Side-chain swaps in a minibinder against a DUF1488 family protein

The target was a DUF1488 family protein from Pseudomonadota.

Target sequence: MIEPNQTAFILKVTRPDEAELSGQLVIFYAAITSSEEEALAIVRRAVKADAAVEPTGVRLSQQTASALVLEAGLARAL

Starting binder sequence: HRASEVYELFKENAEKFDENLVEAIKKASPKRQEELILLFYSIFRVLYEEHGEEVAKILLEYAKRKLSKDVYEKVKSAFEKVKKLFQ

Folding the sequences together gives this model.
Amino acid sequence: MIEPNQTAFILKVTRPDEAELSGQLVIFYAAITSSEEEALAIVRRAVKADAAVEPTGVRLSQQTASALVLEAGLARAL
Amino acid sequence: HRASEVYELFKENAEKFDENLVEAIKKASPKRQEELILLFYSIFRVLYEEHGEEVAKILLEYAKRKLSKDVYEKVKSAFEKVKKLFQ
Repeated sequence: MIEPNQTAFILKVTRPDEAELSGQLVIFYAAITSSEEEALAIVRRAVKADAAVEPTGVRLSQQTASALVLEAGLARAL
Repeated sequence: HRASEVYELFKENAEKFDENLVEAIKKASPKRQEELILLFYSIFRVLYEEHGEEVAKILLEYAKRKLSKDVYEKVKSAFEKVKKLFQ
């Protein structure tokens, strides 16, 4: 399912949300790909333009990625 | 049946379970630690939803073995919040 050269990159997505005390909503996304730059691109395409997307520096093991039902080349909100 | 298979696979690989997340939170500034606790919450929620409490507990038990008492209590608190969502 996940290729050997791929891993789950964790990206932090922050967007405006007046319902939140801080005025911002934080959502983590996971993207399975071969590079952090590709992961950022995948997640940017999946979220609205007003959202900020930052890498967290965290990668998940392939076992955890499989358990989270992640698919290669796709982003999933956690 | 599927939950049982995921449980066994996850349990068999527990020692390889996300070492960089655990190491990142151990070395984190207070602000980054809060962020990583929120990440733990998010992972617990998906694991719980997809596979049930027993699978999500494997991650919690791994965190208990690797994290300091203070950090673990915060991770455990996040896990308990997830349990409430599904009760």

All structures and effects on binding described here were computed predictions, not measurements.

The L9N+F10L form of the binder was predicted to grip the target about as tightly as the starting design. In the first helix, F10 had rested against target T64 and A67, whereas the smaller leucine met Q63 instead. N9 only grazed Q63, and binder N13 lost its hydrogen bond to that residue. The starting design remained the parent, the best design so far and the basis for the next variant.

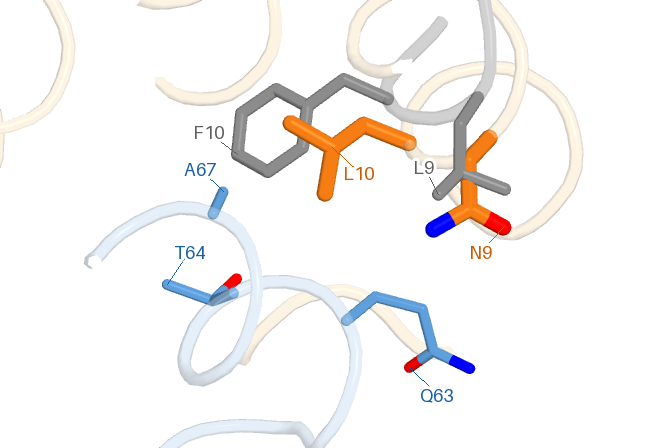
L9N and F10L are shown near target Q63, T64 and A67, with old side chains gray, new ones orange and target residues blue. In every panel, a dashed line is a polar contact in that particular model; the text follows the consensus of the predictions, so the two can differ.

The S42F+V46W variant's predicted engagement with the target faded. Both third-helix positions kept touching target L78, while F42 added F28 and W46 added L70 and R76. However, binder L47 lost target A67 and binder E50 lost target V69, suggesting that the rings made their new contacts at their neighbors' expense. Neither swap was kept.

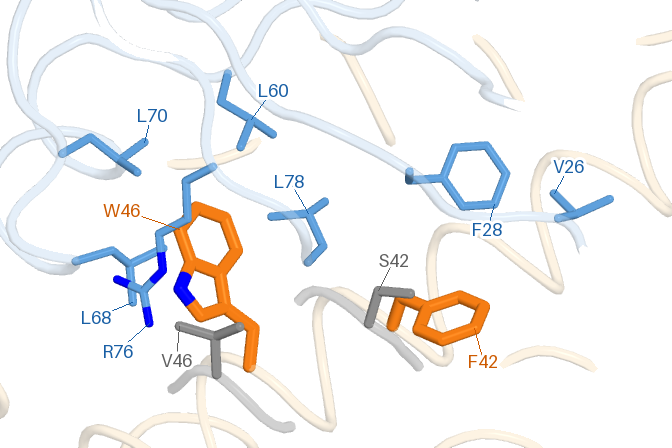
S42F and V46W are shown with target F28, L68, L70, R76 and L78.

Against the parent, D18L+L39R was predicted to be far weaker, and it could not be placed reliably on the target. In a binder loop, D18 had hydrogen-bonded to target S61 and T64, which a leucine side chain cannot do. In the third helix, L39 had nestled against target I10, F28 and V58, a greasy patch ill suited to arginine's charge. Either swap could have been responsible, and both were dropped.

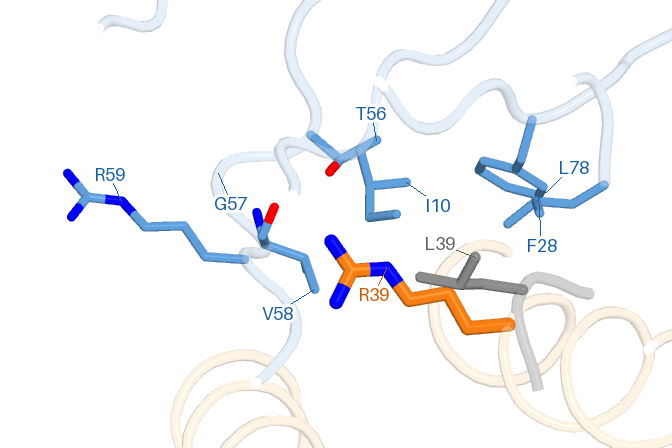
L39R is shown near target I10, F28 and V58, with the variant overlaid on the parent's pose.

A24Q+L38G+H51N was a predicted gain for binding. In the second helix, A24 had made no lasting contact, but the longer glutamine hydrogen-bonded to the backbone of target G57 and lay against V58. G38 gave up most of leucine's contact with target F28. N51 preserved histidine's hydrogen bond to the target A67 backbone, and binder V6 now touched A67 too. The new Q24 contacts offered a plausible explanation, though no swap was isolated. This variant became the parent.

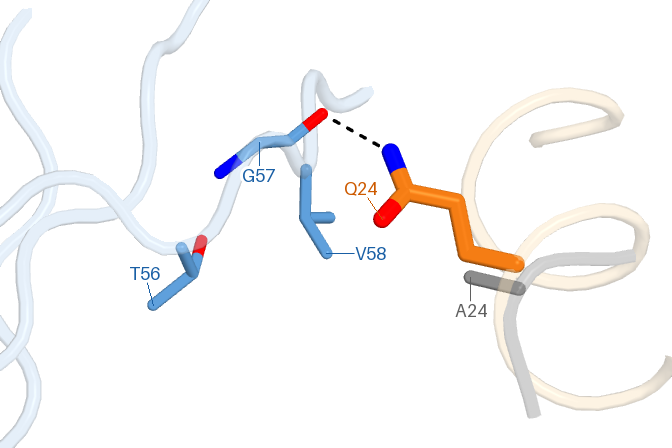
A24Q is shown beside target T56, G57 and V58.

The I43L+E50I form was predicted to hold the target less tightly. In the third helix, L43 met target L60 just as isoleucine had. I50 touched target L68 and V69 but could not reproduce glutamate's salt bridge to R76, and binder N13 lost its hydrogen bond to target Q63. The added nonpolar contact apparently did not repay these polar losses, and the parent stayed.

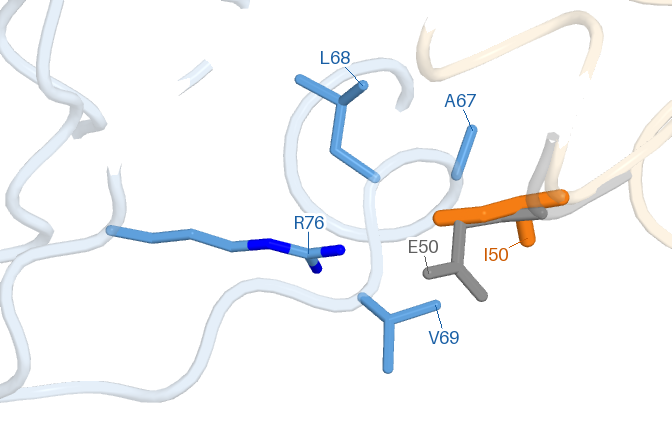
E50I is shown with target L68, V69 and R76.

Modelled engagement fell sharply for E35D+L36R+S42E, all in the third helix. The shorter D35 kept the salt bridge to target K12 but no longer lay against F28. R36 gained a hydrogen bond to the target T56 backbone, while binder Q24 lost its own to G57. E42 brought a charge near target L78 and largely lost contact with it, as did binder V46. That charge beside a hydrophobic residue was one plausible cost, and the set was discarded.

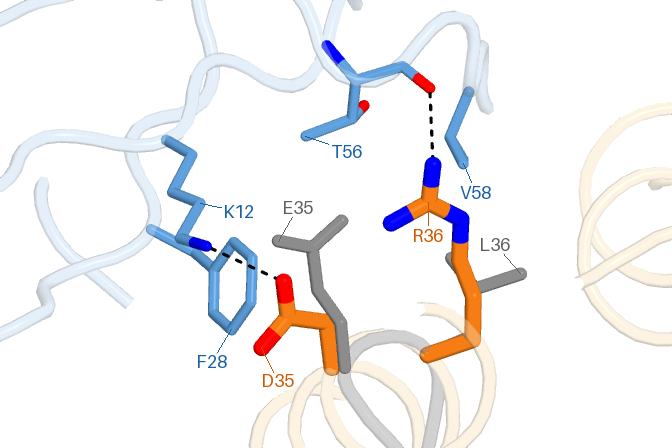
E35D and L36R are shown with target K12, F28, T56 and V58.

Compared with the parent, D18E+S42H+N51L came out weaker in the prediction. E18 retained the hydrogen bonds to target S61 and T64, and H42 still touched target L78. L51 leaned on target A67 but could not hydrogen-bond to its backbone, and binder V6 lost contact there. The missing bond seemed the clearest liability, although the other swaps could have contributed. None was carried forward.

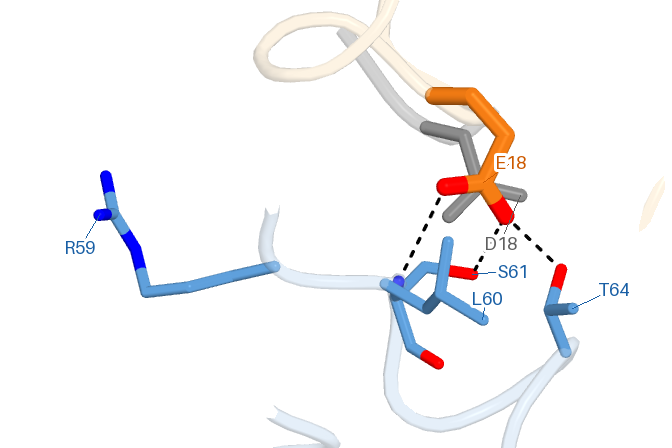
D18E is shown beside target L60, S61 and T64.

L9N+F17L was a computed gain for binding. Position 9 brushed target Q63 both before and after. In the loop following the first helix, F17 had skimmed target T64, whereas L17 skimmed S61 and Q63. Such faint contacts did not explain the improvement. This variant became the parent.

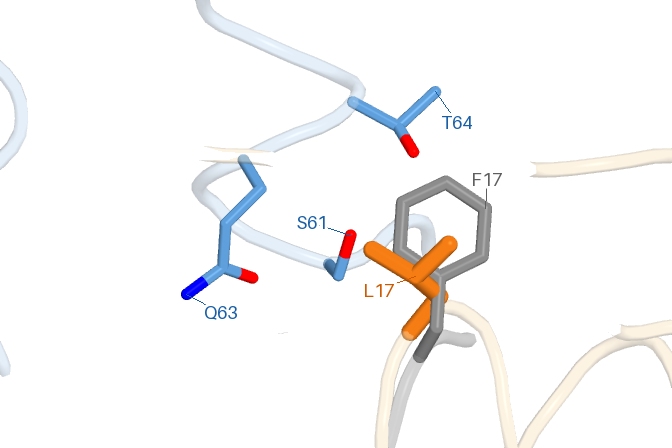
F17L is shown near target S61, Q63 and T64.

The L17I+L47F+N51K form was expected to grip the target far less tightly. I17 remained a marginal contact. In the third helix, F47 added target T64 to leucine's contacts with A67 and L68, while binder F10 lost T64, a possible sign of crowding. K51 touched target A67 without the backbone hydrogen bond, repeating the loss seen with leucine there. The parent was retained.

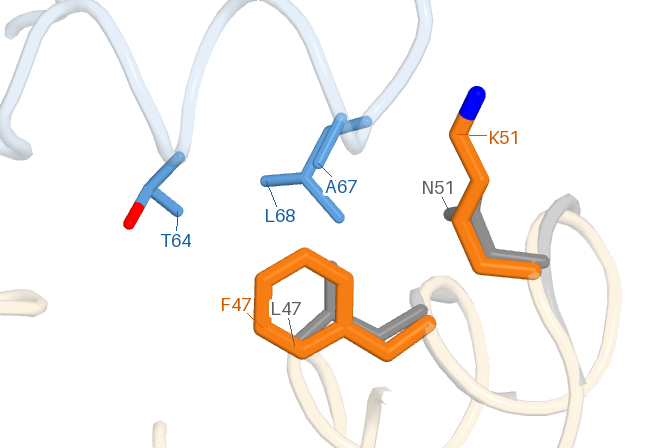
L47F and N51K are shown with target T64, A67 and L68.

The K16N+D70S variant's predicted engagement remained about steady. Neither loop position 16 nor position 70, in the binder's fifth helix, had a persistent contact with the target before or after, which probably explained why removing their charges mattered little. The swaps were not kept.

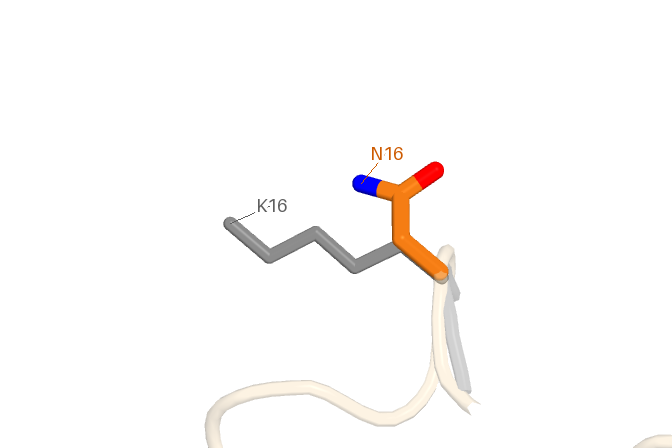
K16N is shown, with no target residue close enough to draw.

Relative to the parent, I43Y+N51F was modelled as far weaker, with no dependable bound arrangement. I43 had sat against target L60, where a bulky tyrosine with a polar tip may not have fitted. Phenylalanine could not supply the hydrogen bond from N51 to the target A67 backbone. Their effects could not be separated, and both were dropped.

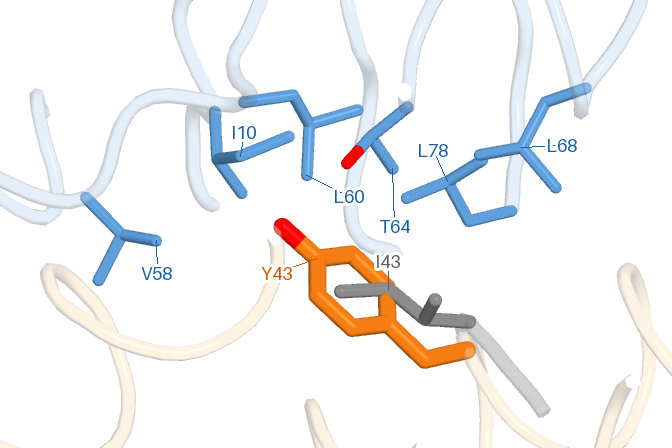
I43Y is shown among target I10, V58, L60, T64, L68 and L78.

S4E+E73K was essentially binding-neutral in the prediction. These positions, in the binder's first and fifth helices, stayed clear of the target with either side chain, so the altered charges presumably had little to act on. The parent was unchanged.

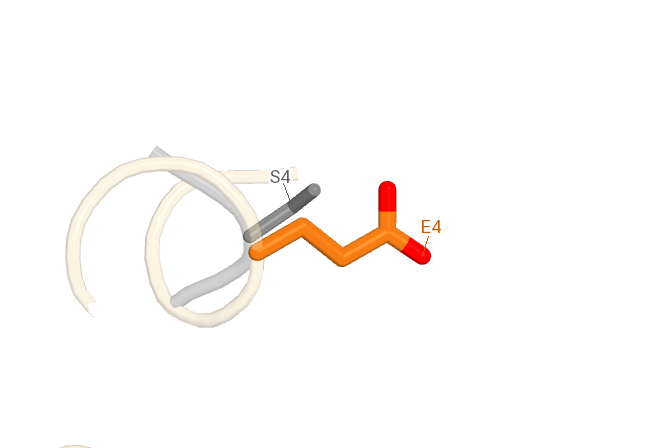
S4E is shown, with no target residue near enough to appear.

The N13H+D18N+L47F form had a much looser predicted grip. H13 still touched target Q63 but lost asparagine's hydrogen bond to it. N18, similar in shape to aspartate but uncharged, lost the hydrogen bonds to target S61 and T64. Since glutamate had preserved them, the carboxylate appeared important. F47 again reached target T64, and this time binder F10 lost both T64 and A67. All three swaps were rejected.

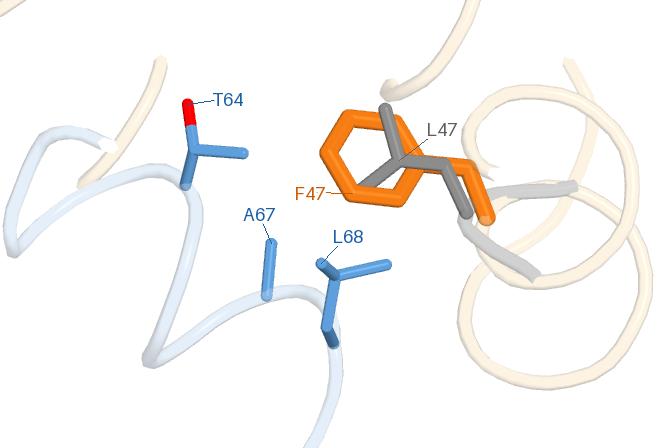
L47F is shown against target T64, A67 and L68.

For Q24S+L39F, predicted engagement dropped steeply. Serine seemed too short to maintain the hydrogen bond to the target G57 backbone, and it only brushed V58. F39 kept target I10 and F28 but exchanged V58 for L60 and L78, while binder V46 lost L78. The ring may have disturbed a patch that leucine already filled well. Neither swap was carried forward.

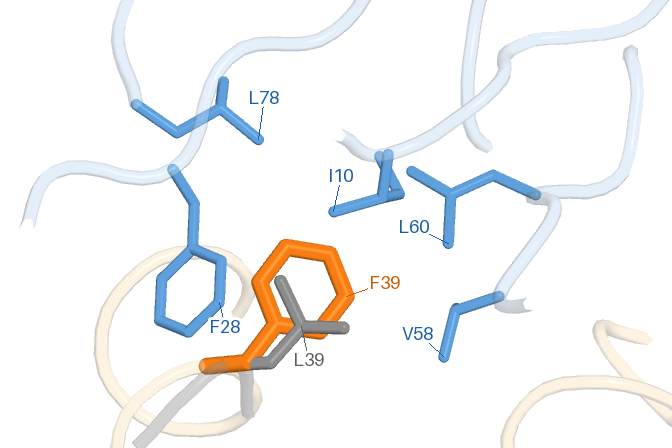
L39F is shown among target I10, F28, V58, L60 and L78.

Against the parent, H1S+F10L was predicted to be stronger. The binder's first residue had no lasting contact in either form. L10 kept target Q63 and gave up T64 and A67, so the contacts did not account for the gain. F10L had earlier been part of a neutral pair, suggesting that any benefit depended on the surrounding sequence or came from H1S. This variant became the parent.

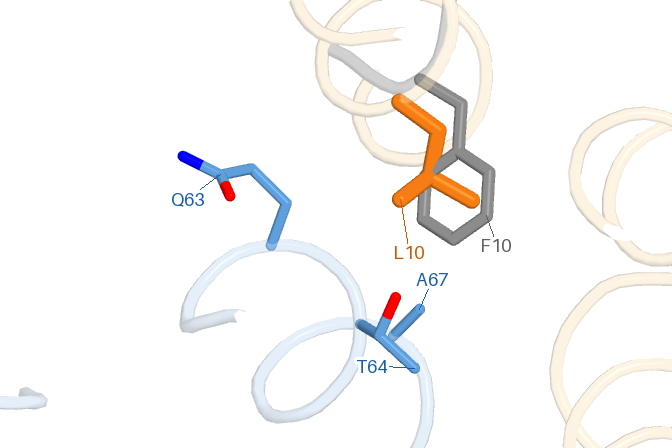
F10L is shown near target Q63, T64 and A67.

E35A+N51M was a large predicted loss for binding. Alanine removed the salt bridge to target K12 and most of the contact with F28. Methionine gave up the hydrogen bond to the target A67 backbone and only grazed A67 and V69. Losing polar anchors at both ends of the third helix's contact surface was the likely cause, and the parent stayed.

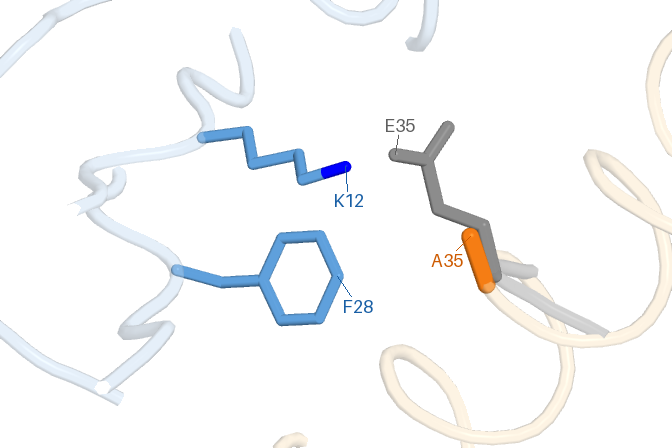
E35A is shown with target K12 and F28.

The L21F+L39E+E50R form was predicted to grip far less tightly, and its position on the target was uncertain. F21 enlarged a second-helix side chain that had rested on target V58. E39 put a charge where leucine had met the hydrophobic patch, and R50 replaced the salt-bridge partner of target R76 with a like charge. Any of these could have contributed, and none was kept.

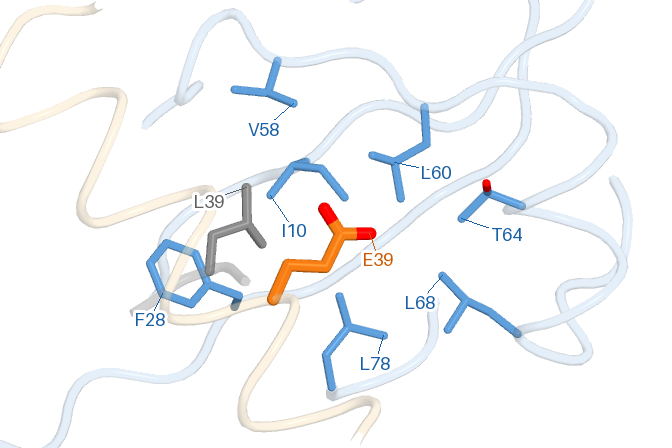
L39E is shown near target I10, F28 and V58, with the variant superimposed on the parent's pose.

The best design overall was the H1S+F10L variant, which also carried L9N, F17L, A24Q, L38G and H51N. It was predicted to bind far better than the starting design, with a confidently modelled interface.

Final binder sequence: SRASEVYENLKENAEKLDENLVEQIKKASPKRQEELIGLFYSIFRVLYEENGEEVAKILLEYAKRKLSKDVYEKVKSAFEKVKKLFQ

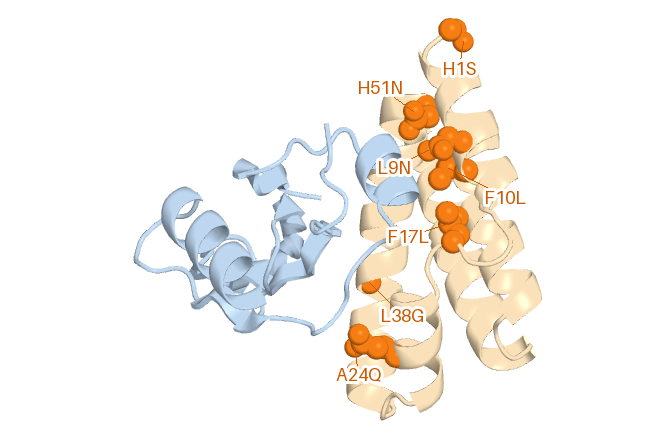
The whole final complex is shown with the target pale blue, the binder pale orange and side chains that differ from the start as orange spheres.

Taken together, the predictions favored a binder that covered the target's hydrophobic surface with medium-sized aliphatic side chains: L39 on target I10, F28 and V58, L21 on V58, I43 on L60, V46 on L68 and L78, and L47 on A67 and L68. A small serine at binder position 42 suited target L78.

Around this core, they favored acidic side chains at binder positions 35 and 50, facing target K12 and R76, and an aspartate at 18 to hydrogen-bond with target S61 and T64. Exposed target backbone offered further anchors, with glutamine at binder 24 reaching G57 and asparagine at 51 bonding to A67. Binder N20, R32 and R45 also bonded to the backbone, at target R59, T56 and L78 respectively, but were never varied.

The predictions disfavored variants with aromatic rings at binder positions 21, 39, 42, 43, 46 or 47, charges at 39 or 42, or side chains that gave up the polar anchors, while tolerating the distant swaps at 4, 16, 70 and 73. Because swaps always came in groups, these preferences were inferences from combinations, best supported where a pattern recurred, as with the lost hydrogen bond at position 51.